A nanobody against a RelE/ParE family toxin

The surface we are looking at is built mostly from helices, with a little strand and loop alongside, and it mixes aromatic and aliphatic side chains with charges of both signs. It belongs to a bacterial RelE/ParE family toxin from a type II toxin-antitoxin system, and the binder covering it is a nanobody. Every structure and every change in binding here is computed, and none is measured.

Here is the target: MRVFKTKWFVRYARRERIKDQSLCEAIERAERGMIDADLGGGVIKQRVGRAGRGRSAGYRVLAAYRCGDRAVFLYGFAKNERDNIEDDELATLSEIATGWLTANDQGLMRALDGGFLQEVGYDEEKQDS

And here is the starting nanobody: EVQLVESGGGLVQPGRSLTLSCAASGFNFRFYEYGWYRQAPGKQRELVAAISSLGIEYADSVKGRFTISRDNAKNSIYLQMNSLRPEDTALYYCARENLLALPPDSFVWGQGTQVTVSS

Modelled complex:
């Protein structure tokens, strides 16, 4: 299981202080079948907390997800900014998600090397723990 | 079909103003971020201004003179260029930016509009 952040999400998580540990935990829950919302098209929504706060008071993060294979965090929002995403936004995210989920190893390597993707350590100690 | 069409370029005297426009079609306009880039002869393409959910960024050389804006209702992006200088002469490109996507889908470019600042 490999976990990644897009370049957009790296910037968002840094600004909002969303820790890699919270992202890894969200995917660990998904691997156990605990998905807060399955939006279809390979996109899941998981709740994560910000530093020093609980999961329920924090953020919604959207990831391209295939169980046992990979997760790519695409987008996020705070609950107080919006309740959900609109159908046309989801359609666009599903197209993007399909690209990440069907990418071969060479495509992922090029994205990592180019700085469009950053890997989160899933099979190692959680970062910042 | 995804299109970005720039307009508003031209020949102007130093110190004058121009407004560049970029009309977007064929995609969900409000989902993406946008920028204006320029390329002078013999130089690499450089960022002029970008507008994103995380803020607005300007190149140091245009700060205080240029203003980027977007109009989601009109699917359009604008660059107001004031106090133009000869060194602003370049081909100006509108870009749709999608840093959520696998390259090369991260950028879509328009055809460009020429701005020439000369006496």
């Amino acid at each position: 299981m490999r976990v990644f952040k897009t370049k957009w999400f790296v910037r968002y998580a840094r600004r909002e202080r969303i820790k890699d540990q919270s992202l890894c935990e969200a995917i660990e829950r998904a691997e156990r079948g605990m998905i807060d919302a399955d939006l279809g098209g390979g996109v899941i929504k998981q709740r994560v907390g910000r530093a020093g706060r609980g999961r329920s008071a924090g953020y919604r993060v959207l990831a391209a997800y295939r169980c046992g294979d990979r997760a790519v965090f695409l987008y996020g929002f705070a609950k107080n900014e919006r309740d959900n995403i609109e159908d046309d936004e989801l359609a666009t995210l599903s197209e993007i998600a399909t690209g990440w989920l069907t990418a071969n190893d060479q495509g992922l390597m090029r994205a990592l090397d180019g700085g469009f993707l950053q890997e989160v350590g899933y099979d190692e100690e959680k970062q910042d723990s | 079909e995804v299109q970005l069409v720039e307009s508003g370029g031209g020949l102007v005297q130093p110190g004058r103003s121009l407004t560049l426009s970029c009309a977007a079609s064929g995609f969900n306009f409000r989902f993406y971020e946008y920028g204006w880039y320029r390329q002078a002869p013999g130089k690499q393409r450089e960022l002029v201004a970008a507008i994103s959910s995380l803020g607005i960024e300007y190149a140091d050389s245009v700060k205080g003179r240029f203003t980027i804006s977007r109009d989601n209702a009109k699917n359009s992006i604008y660059l107001q260029m004031n106090s133009l200088r000869p060194e602003d002469t370049a081909l100006y490109y509108c870009a749709r930016e999608n840093l959520l996507a696998l390259p090369p889908d991260s950028f879509v470019w328009g055809q460009g509009t020429q701005v020439t600042v000369s006496s």

Residues are numbered sequentially along each chain, with no antibody numbering scheme. The starting nanobody cannot be placed on the target with confidence. Each mutant is made from, and compared with, the best design so far, which I call the baseline.

Mutant 1. With F29L, in CDR1, the nanobody's predicted grip on the target is far tighter than before. We now have a credible pose, yet Leu29 makes no consistent contact with the target, so direct contacts don't explain the gain. Perhaps the smaller side chain lets the loop settle in a way that presents its neighbours better. Leu29 goes into the baseline.

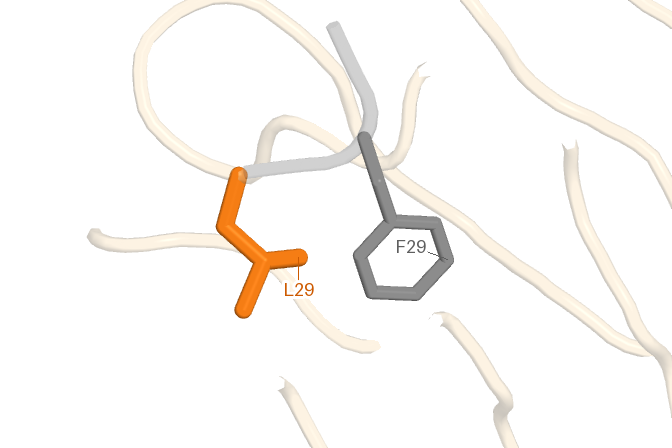
F29L, with the old binder laid onto the new pose, the old side chain gray and the new one orange; target residues, blue in close-ups, are too distant to draw here. In every panel, a dashed line is a polar contact in that particular model; the discussion ignores those that don't recur across predictions.

Mutant 2. For P103I, in CDR3, predicted affinity declines from the baseline. Proline and isoleucine both rest against the target's Phe116, so the contacts offer no explanation. Proline also restricts the backbone, and we might infer that its stiffness or compact shape matters here. We keep Pro103.

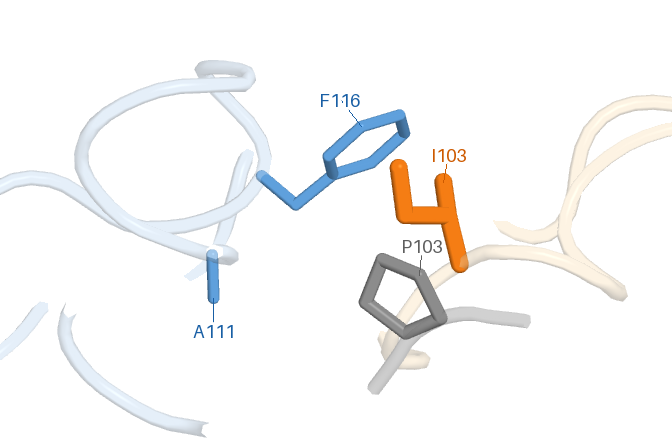
P103I, with the target's Ala111 and Phe116.

Mutant 3. We assess E97L, in CDR3, and the binder is predicted to underperform the baseline. Glu97 forms a salt bridge with the target's Lys7, whereas leucine only grazes the target's Phe116. The likely cost is trading a charge pair for a marginal hydrophobic contact, and Glu97 stays.

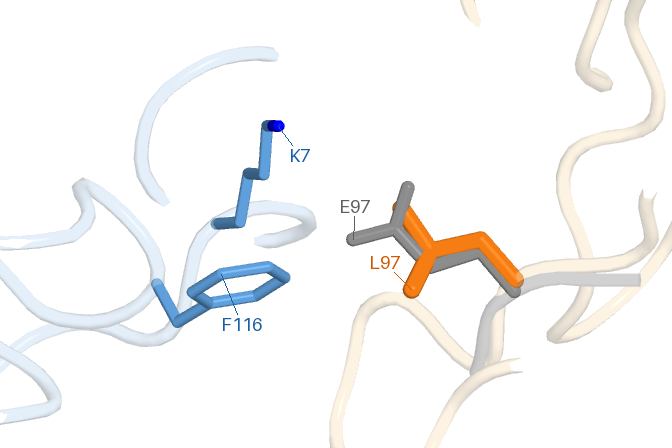
E97L, with the target's Lys7 and Phe116.

Mutant 4. Checked in silico, R30M in CDR1 looks like a wash. Arg30 has a backbone hydrogen bond to the target's Trp8, lies against Tyr75 and Glu89, and pairs its charge with Glu89, but it also sits near the positive Arg82. Methionine instead leans on the target's Tyr75, Glu89 and Leu93, while the binder's Phe31 loses Tyr75. Less repulsion and new packing may offset the lost interactions. The baseline keeps Arg30.

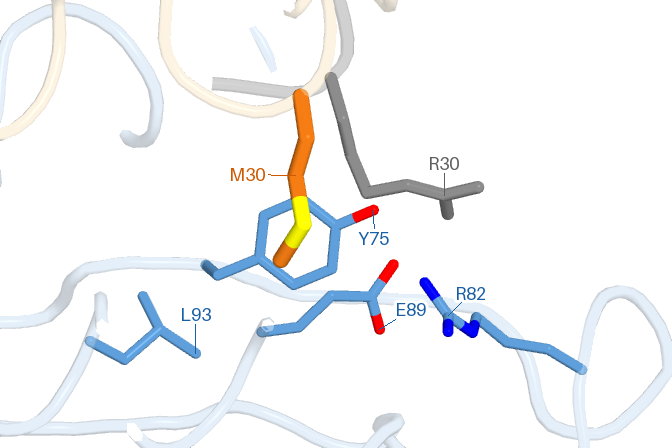
R30M, with the target's Tyr75, Arg82, Glu89 and Leu93.

Mutant 5. With F31N, in CDR1, the modelled interface is likely far worse than the baseline's. Phe31 nestles against the target's Tyr75, Glu89, Thr92 and Leu93, and with asparagine the nanobody no longer has a reliable pose at all. This suggests that the ring is an anchor, one that a small polar amide cannot replace. Phe31 stays.

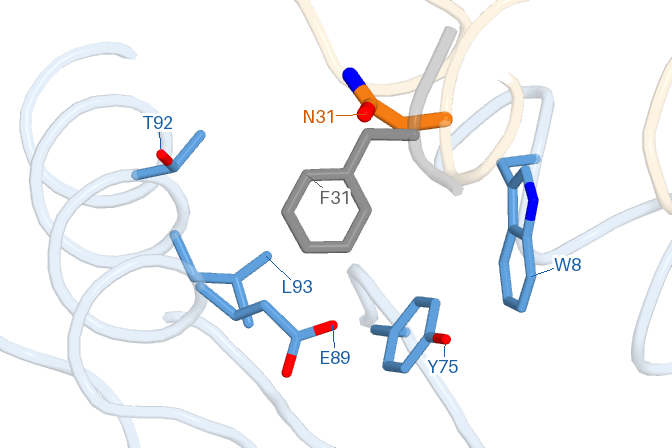
F31N, with the target's Trp8, Tyr75, Glu89, Thr92 and Leu93.

Mutant 6. The predicted effect of L100I, in CDR3, on binding is positive. Like leucine, isoleucine touches the target's Trp8, Leu74 and Ile96 and has a backbone hydrogen bond to the target's Trp100, but it also reaches Thr6. Over in the binder's CDR1, Leu29 now meets the target's Glu89 and Thr92 and Phe31 meets Trp8, though Arg30 stops packing against Glu89. Branching closer to the backbone seems to fit this hydrophobic patch better, and may reseat the binder. Ile100 joins the baseline.

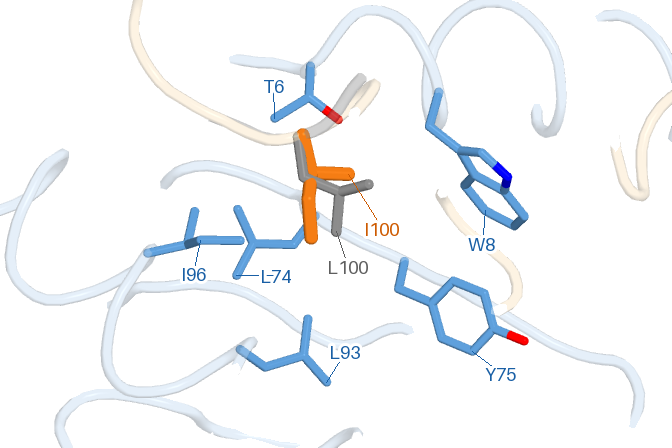
L100I, with the target's Thr6, Trp8, Leu74, Tyr75, Leu93 and Ile96.

Mutant 7. With A101F, in CDR3, the computed grip is far looser than before. Ala101 only brushes the target's Ile96, Trp100 and Phe116, and with phenylalanine the placement of the whole binder becomes uncertain. Light contact need not mean spare room: the ring probably cannot fit without displacing the loop. We keep Ala101.

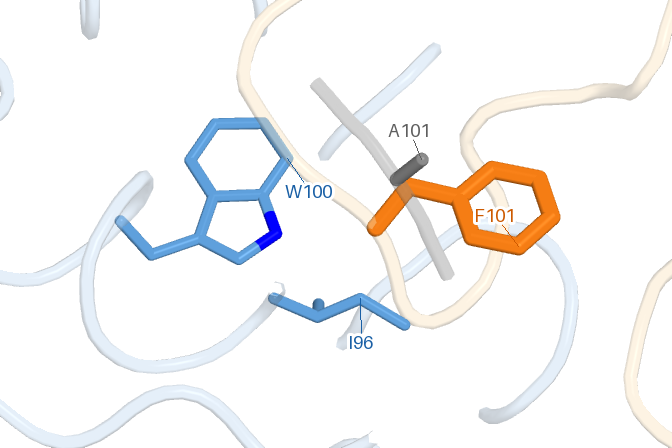
A101F, with the target's Ile96 and Trp100.

Mutant 8. For N98P, in CDR3, predicted affinity falls far below the baseline. Asn98 just grazes the target's Ile96, and proline just grazes Phe116. More happens in CDR1, where the binder's Leu29 loses the target's Glu89 and Thr92, and Phe31 swaps Trp8 for Glu89. Proline removes a backbone hydrogen-bond donor and limits backbone angles, so it may distort CDR3 and shift the neighbouring loop. Asn98 stays.

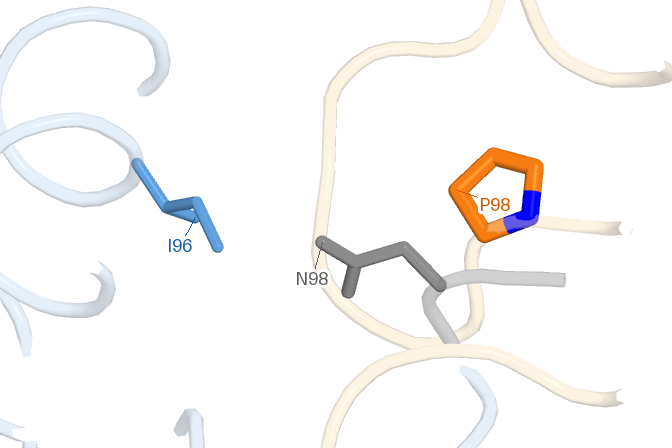
N98P, with the target's Ile96.

Mutant 9. We assess E33D, in CDR1, and the modelled binder underperforms the baseline. Both acids form a salt bridge with the target's Arg11. With aspartate, however, the binder's Phe31 trades the target's Trp8 for Glu89, and the binder's Leu102 leaves Gly99. Aspartate is one carbon shorter, so holding the bridge may pull the binder out of its better seating. We keep Glu33.

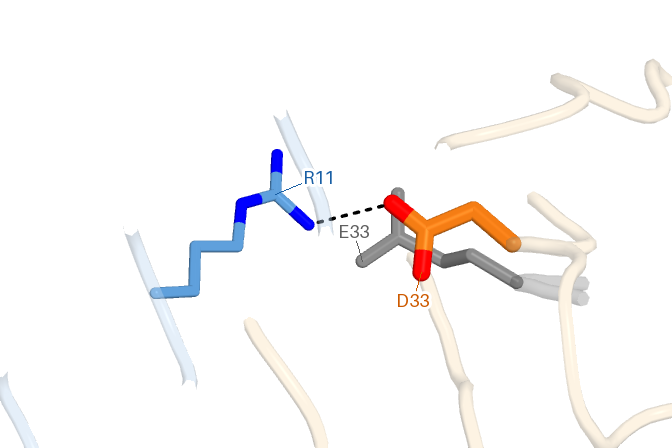
E33D, with the target's Arg11.

Mutant 10. Checked in silico, L99T in CDR3 looks like a downgrade. Leu99 lies against the target's Lys7 and Trp8 and makes hydrogen bonds with both, backbone to backbone. Threonine keeps only the interactions with Trp8, and the binder's Leu29 and Leu102 lose the target's Glu89 and Gly99, respectively. A shorter, polar side chain apparently supports the backbone pairing less well. Leu99 stays.

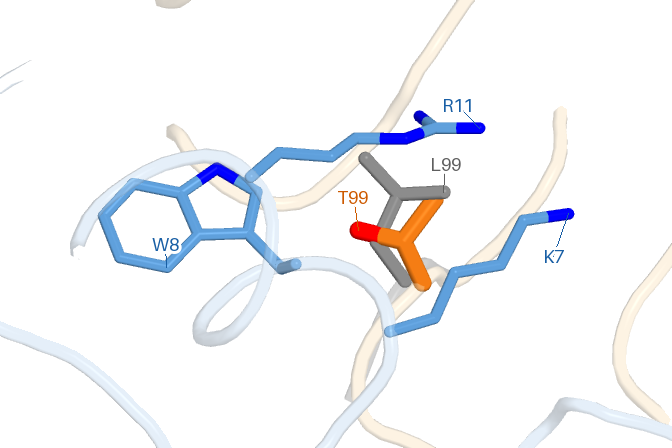
L99T, with the target's Lys7, Trp8 and Arg11.

Mutant 11. With I100F, back in CDR3, the predicted interface is likely far worse than the baseline's. Phenylalanine retains the target's Trp8, Leu74 and Ile96 and the backbone hydrogen bond to Trp100, but exchanges Thr6 for Tyr75. The CDR1 contacts that arrived with isoleucine disappear, and the binder's Arg30 and Phe31 settle against the target's Glu89. Leucine, isoleucine and phenylalanine are all hydrophobic, so shape and size presumably decide among them. We keep Ile100.

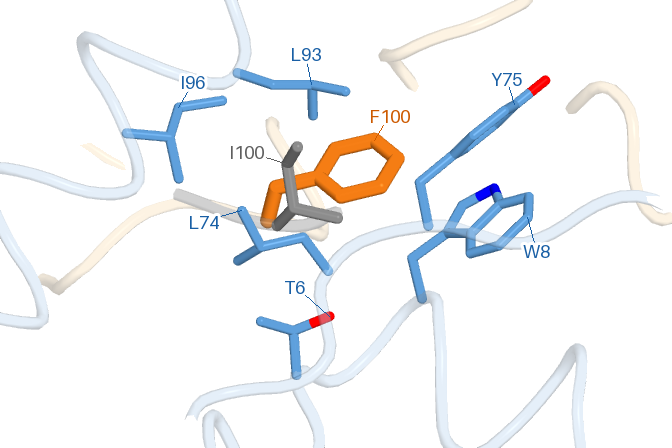
I100F, with the target's Thr6, Trp8, Leu74, Tyr75, Leu93 and Ile96.

Mutant 12. The computed effect of E57K, in CDR2, on binding is positive. Glu57 has no lasting contact with the target, and lysine ends up near the target's Arg11, where like charges should repel. The contacts don't explain this gain, and I would not draw a rule about charge from it. Lys57 enters the baseline.

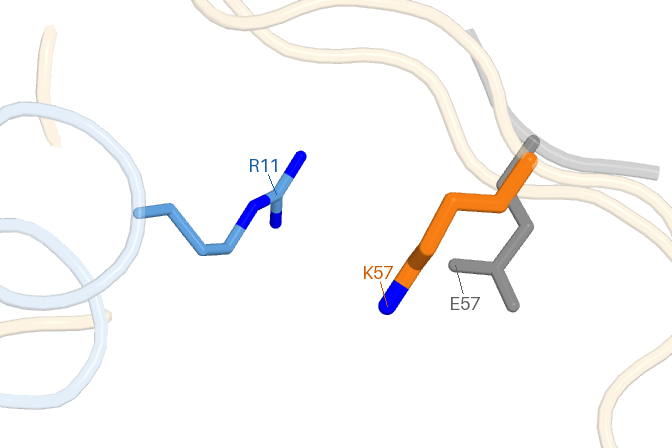
E57K, with the target's Arg11.

Mutant 13. With P104G, in CDR3, the predicted grip is no tighter or looser than before. Neither residue stays in touch with the target. The binder's Arg30 and Phe31 pick up the target's Glu89, while Leu29 loses Thr92 and Phe31 loses Trp8. We have seen similar CDR1 shifts in poorer mutants, so those shifts alone are an unreliable guide. This position appears to tolerate flexibility, but the baseline keeps Pro104.

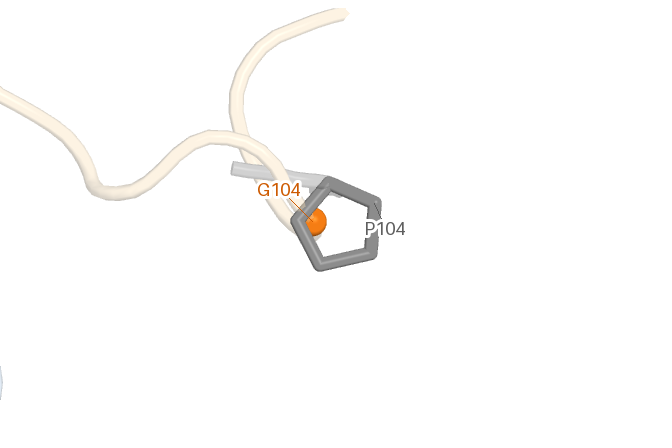
P104G, with no target residue near enough to draw.

Mutant 14. For N28T, in CDR1, predicted affinity shows no real departure from the baseline. Neither asparagine nor threonine engages the target consistently, so exchanging these small polar residues probably leaves the interface undisturbed. Asn28 stays.

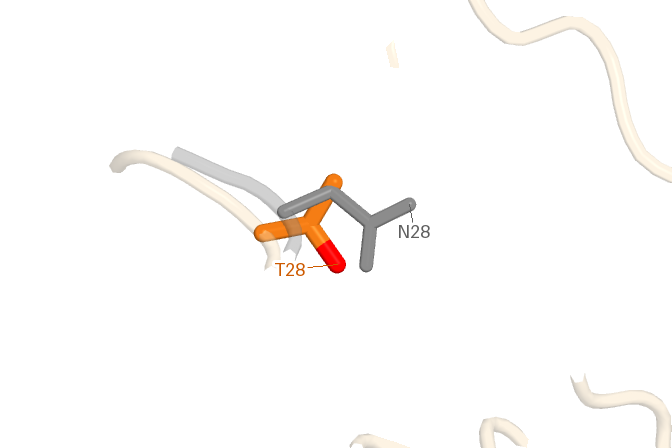
N28T, with no target residue close enough to appear.

Mutant 15. We assess L102V, in CDR3, and the binder is predicted to perform like the baseline. Both side chains sit against the target's Gly99 and Trp100. Elsewhere, the binder's Pro103 gains the target's Trp100, Arg30 shifts its packing from Arg82 to Glu89, Leu29 loses Thr92 and Phe31 loses Trp8. Valine seems large enough for the job, and the other changes may balance out. We keep Leu102.

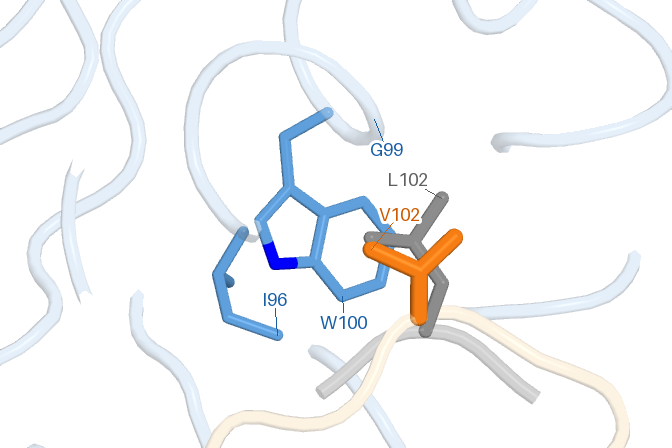
L102V, with the target's Ile96, Gly99 and Trp100.

The best design overall is therefore mutant 12, which carries the mutations F29L, L100I and E57K. Its interface is modelled with confidence, and it is predicted to bind far better than the starting nanobody.

Here is its sequence: EVQLVESGGGLVQPGRSLTLSCAASGFNLRFYEYGWYRQAPGKQRELVAAISSLGIKYADSVKGRFTISRDNAKNSIYLQMNSLRPEDTALYYCARENLIALPPDSFVWGQGTQVTVSS

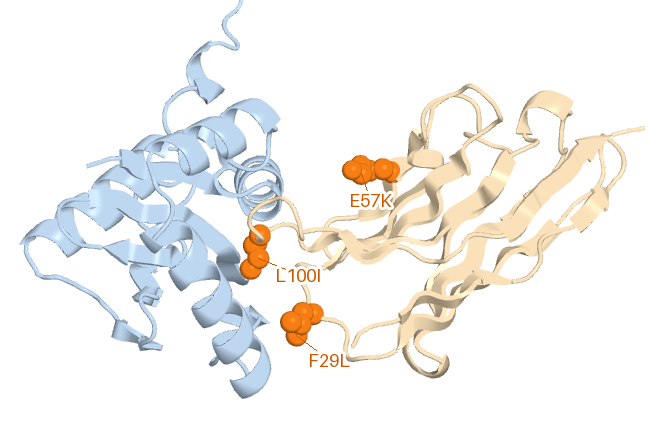
The whole final complex, with the target pale blue, the binder pale orange and the side chains changed by F29L, E57K and L100I as orange spheres.

So what does this target want from a binder? The predictions favor closely fitted hydrophobic side chains around the target's Trp8. On the binder, that means the aromatic Phe31 against Trp8, Tyr75, Thr92 and Leu93, the branched Ile100 against Thr6, Trp8, Leu74 and Ile96, and Leu99 pairing its backbone with Lys7 and Trp8. The binder's Leu54, never varied here, also covers the target's Trp8, Arg11 and Tyr12. Further along CDR3, leucine or valine serves at 102, and proline is preferred to isoleucine at 103.

Around that core, the predictions favor two binder glutamates: Glu97 for the target's Lys7, and Glu33, with its full reach, for Arg11. They also favor Leu29 and Lys57 in the binder, for reasons the contacts leave open, and are indifferent to the mutations tried at 28, 30 and 104. What they argue against is aromatic bulk at 100 or 101, proline at 98, small polar replacements at 31 or 99, and removing the charge at 97 or shortening the acid at 33.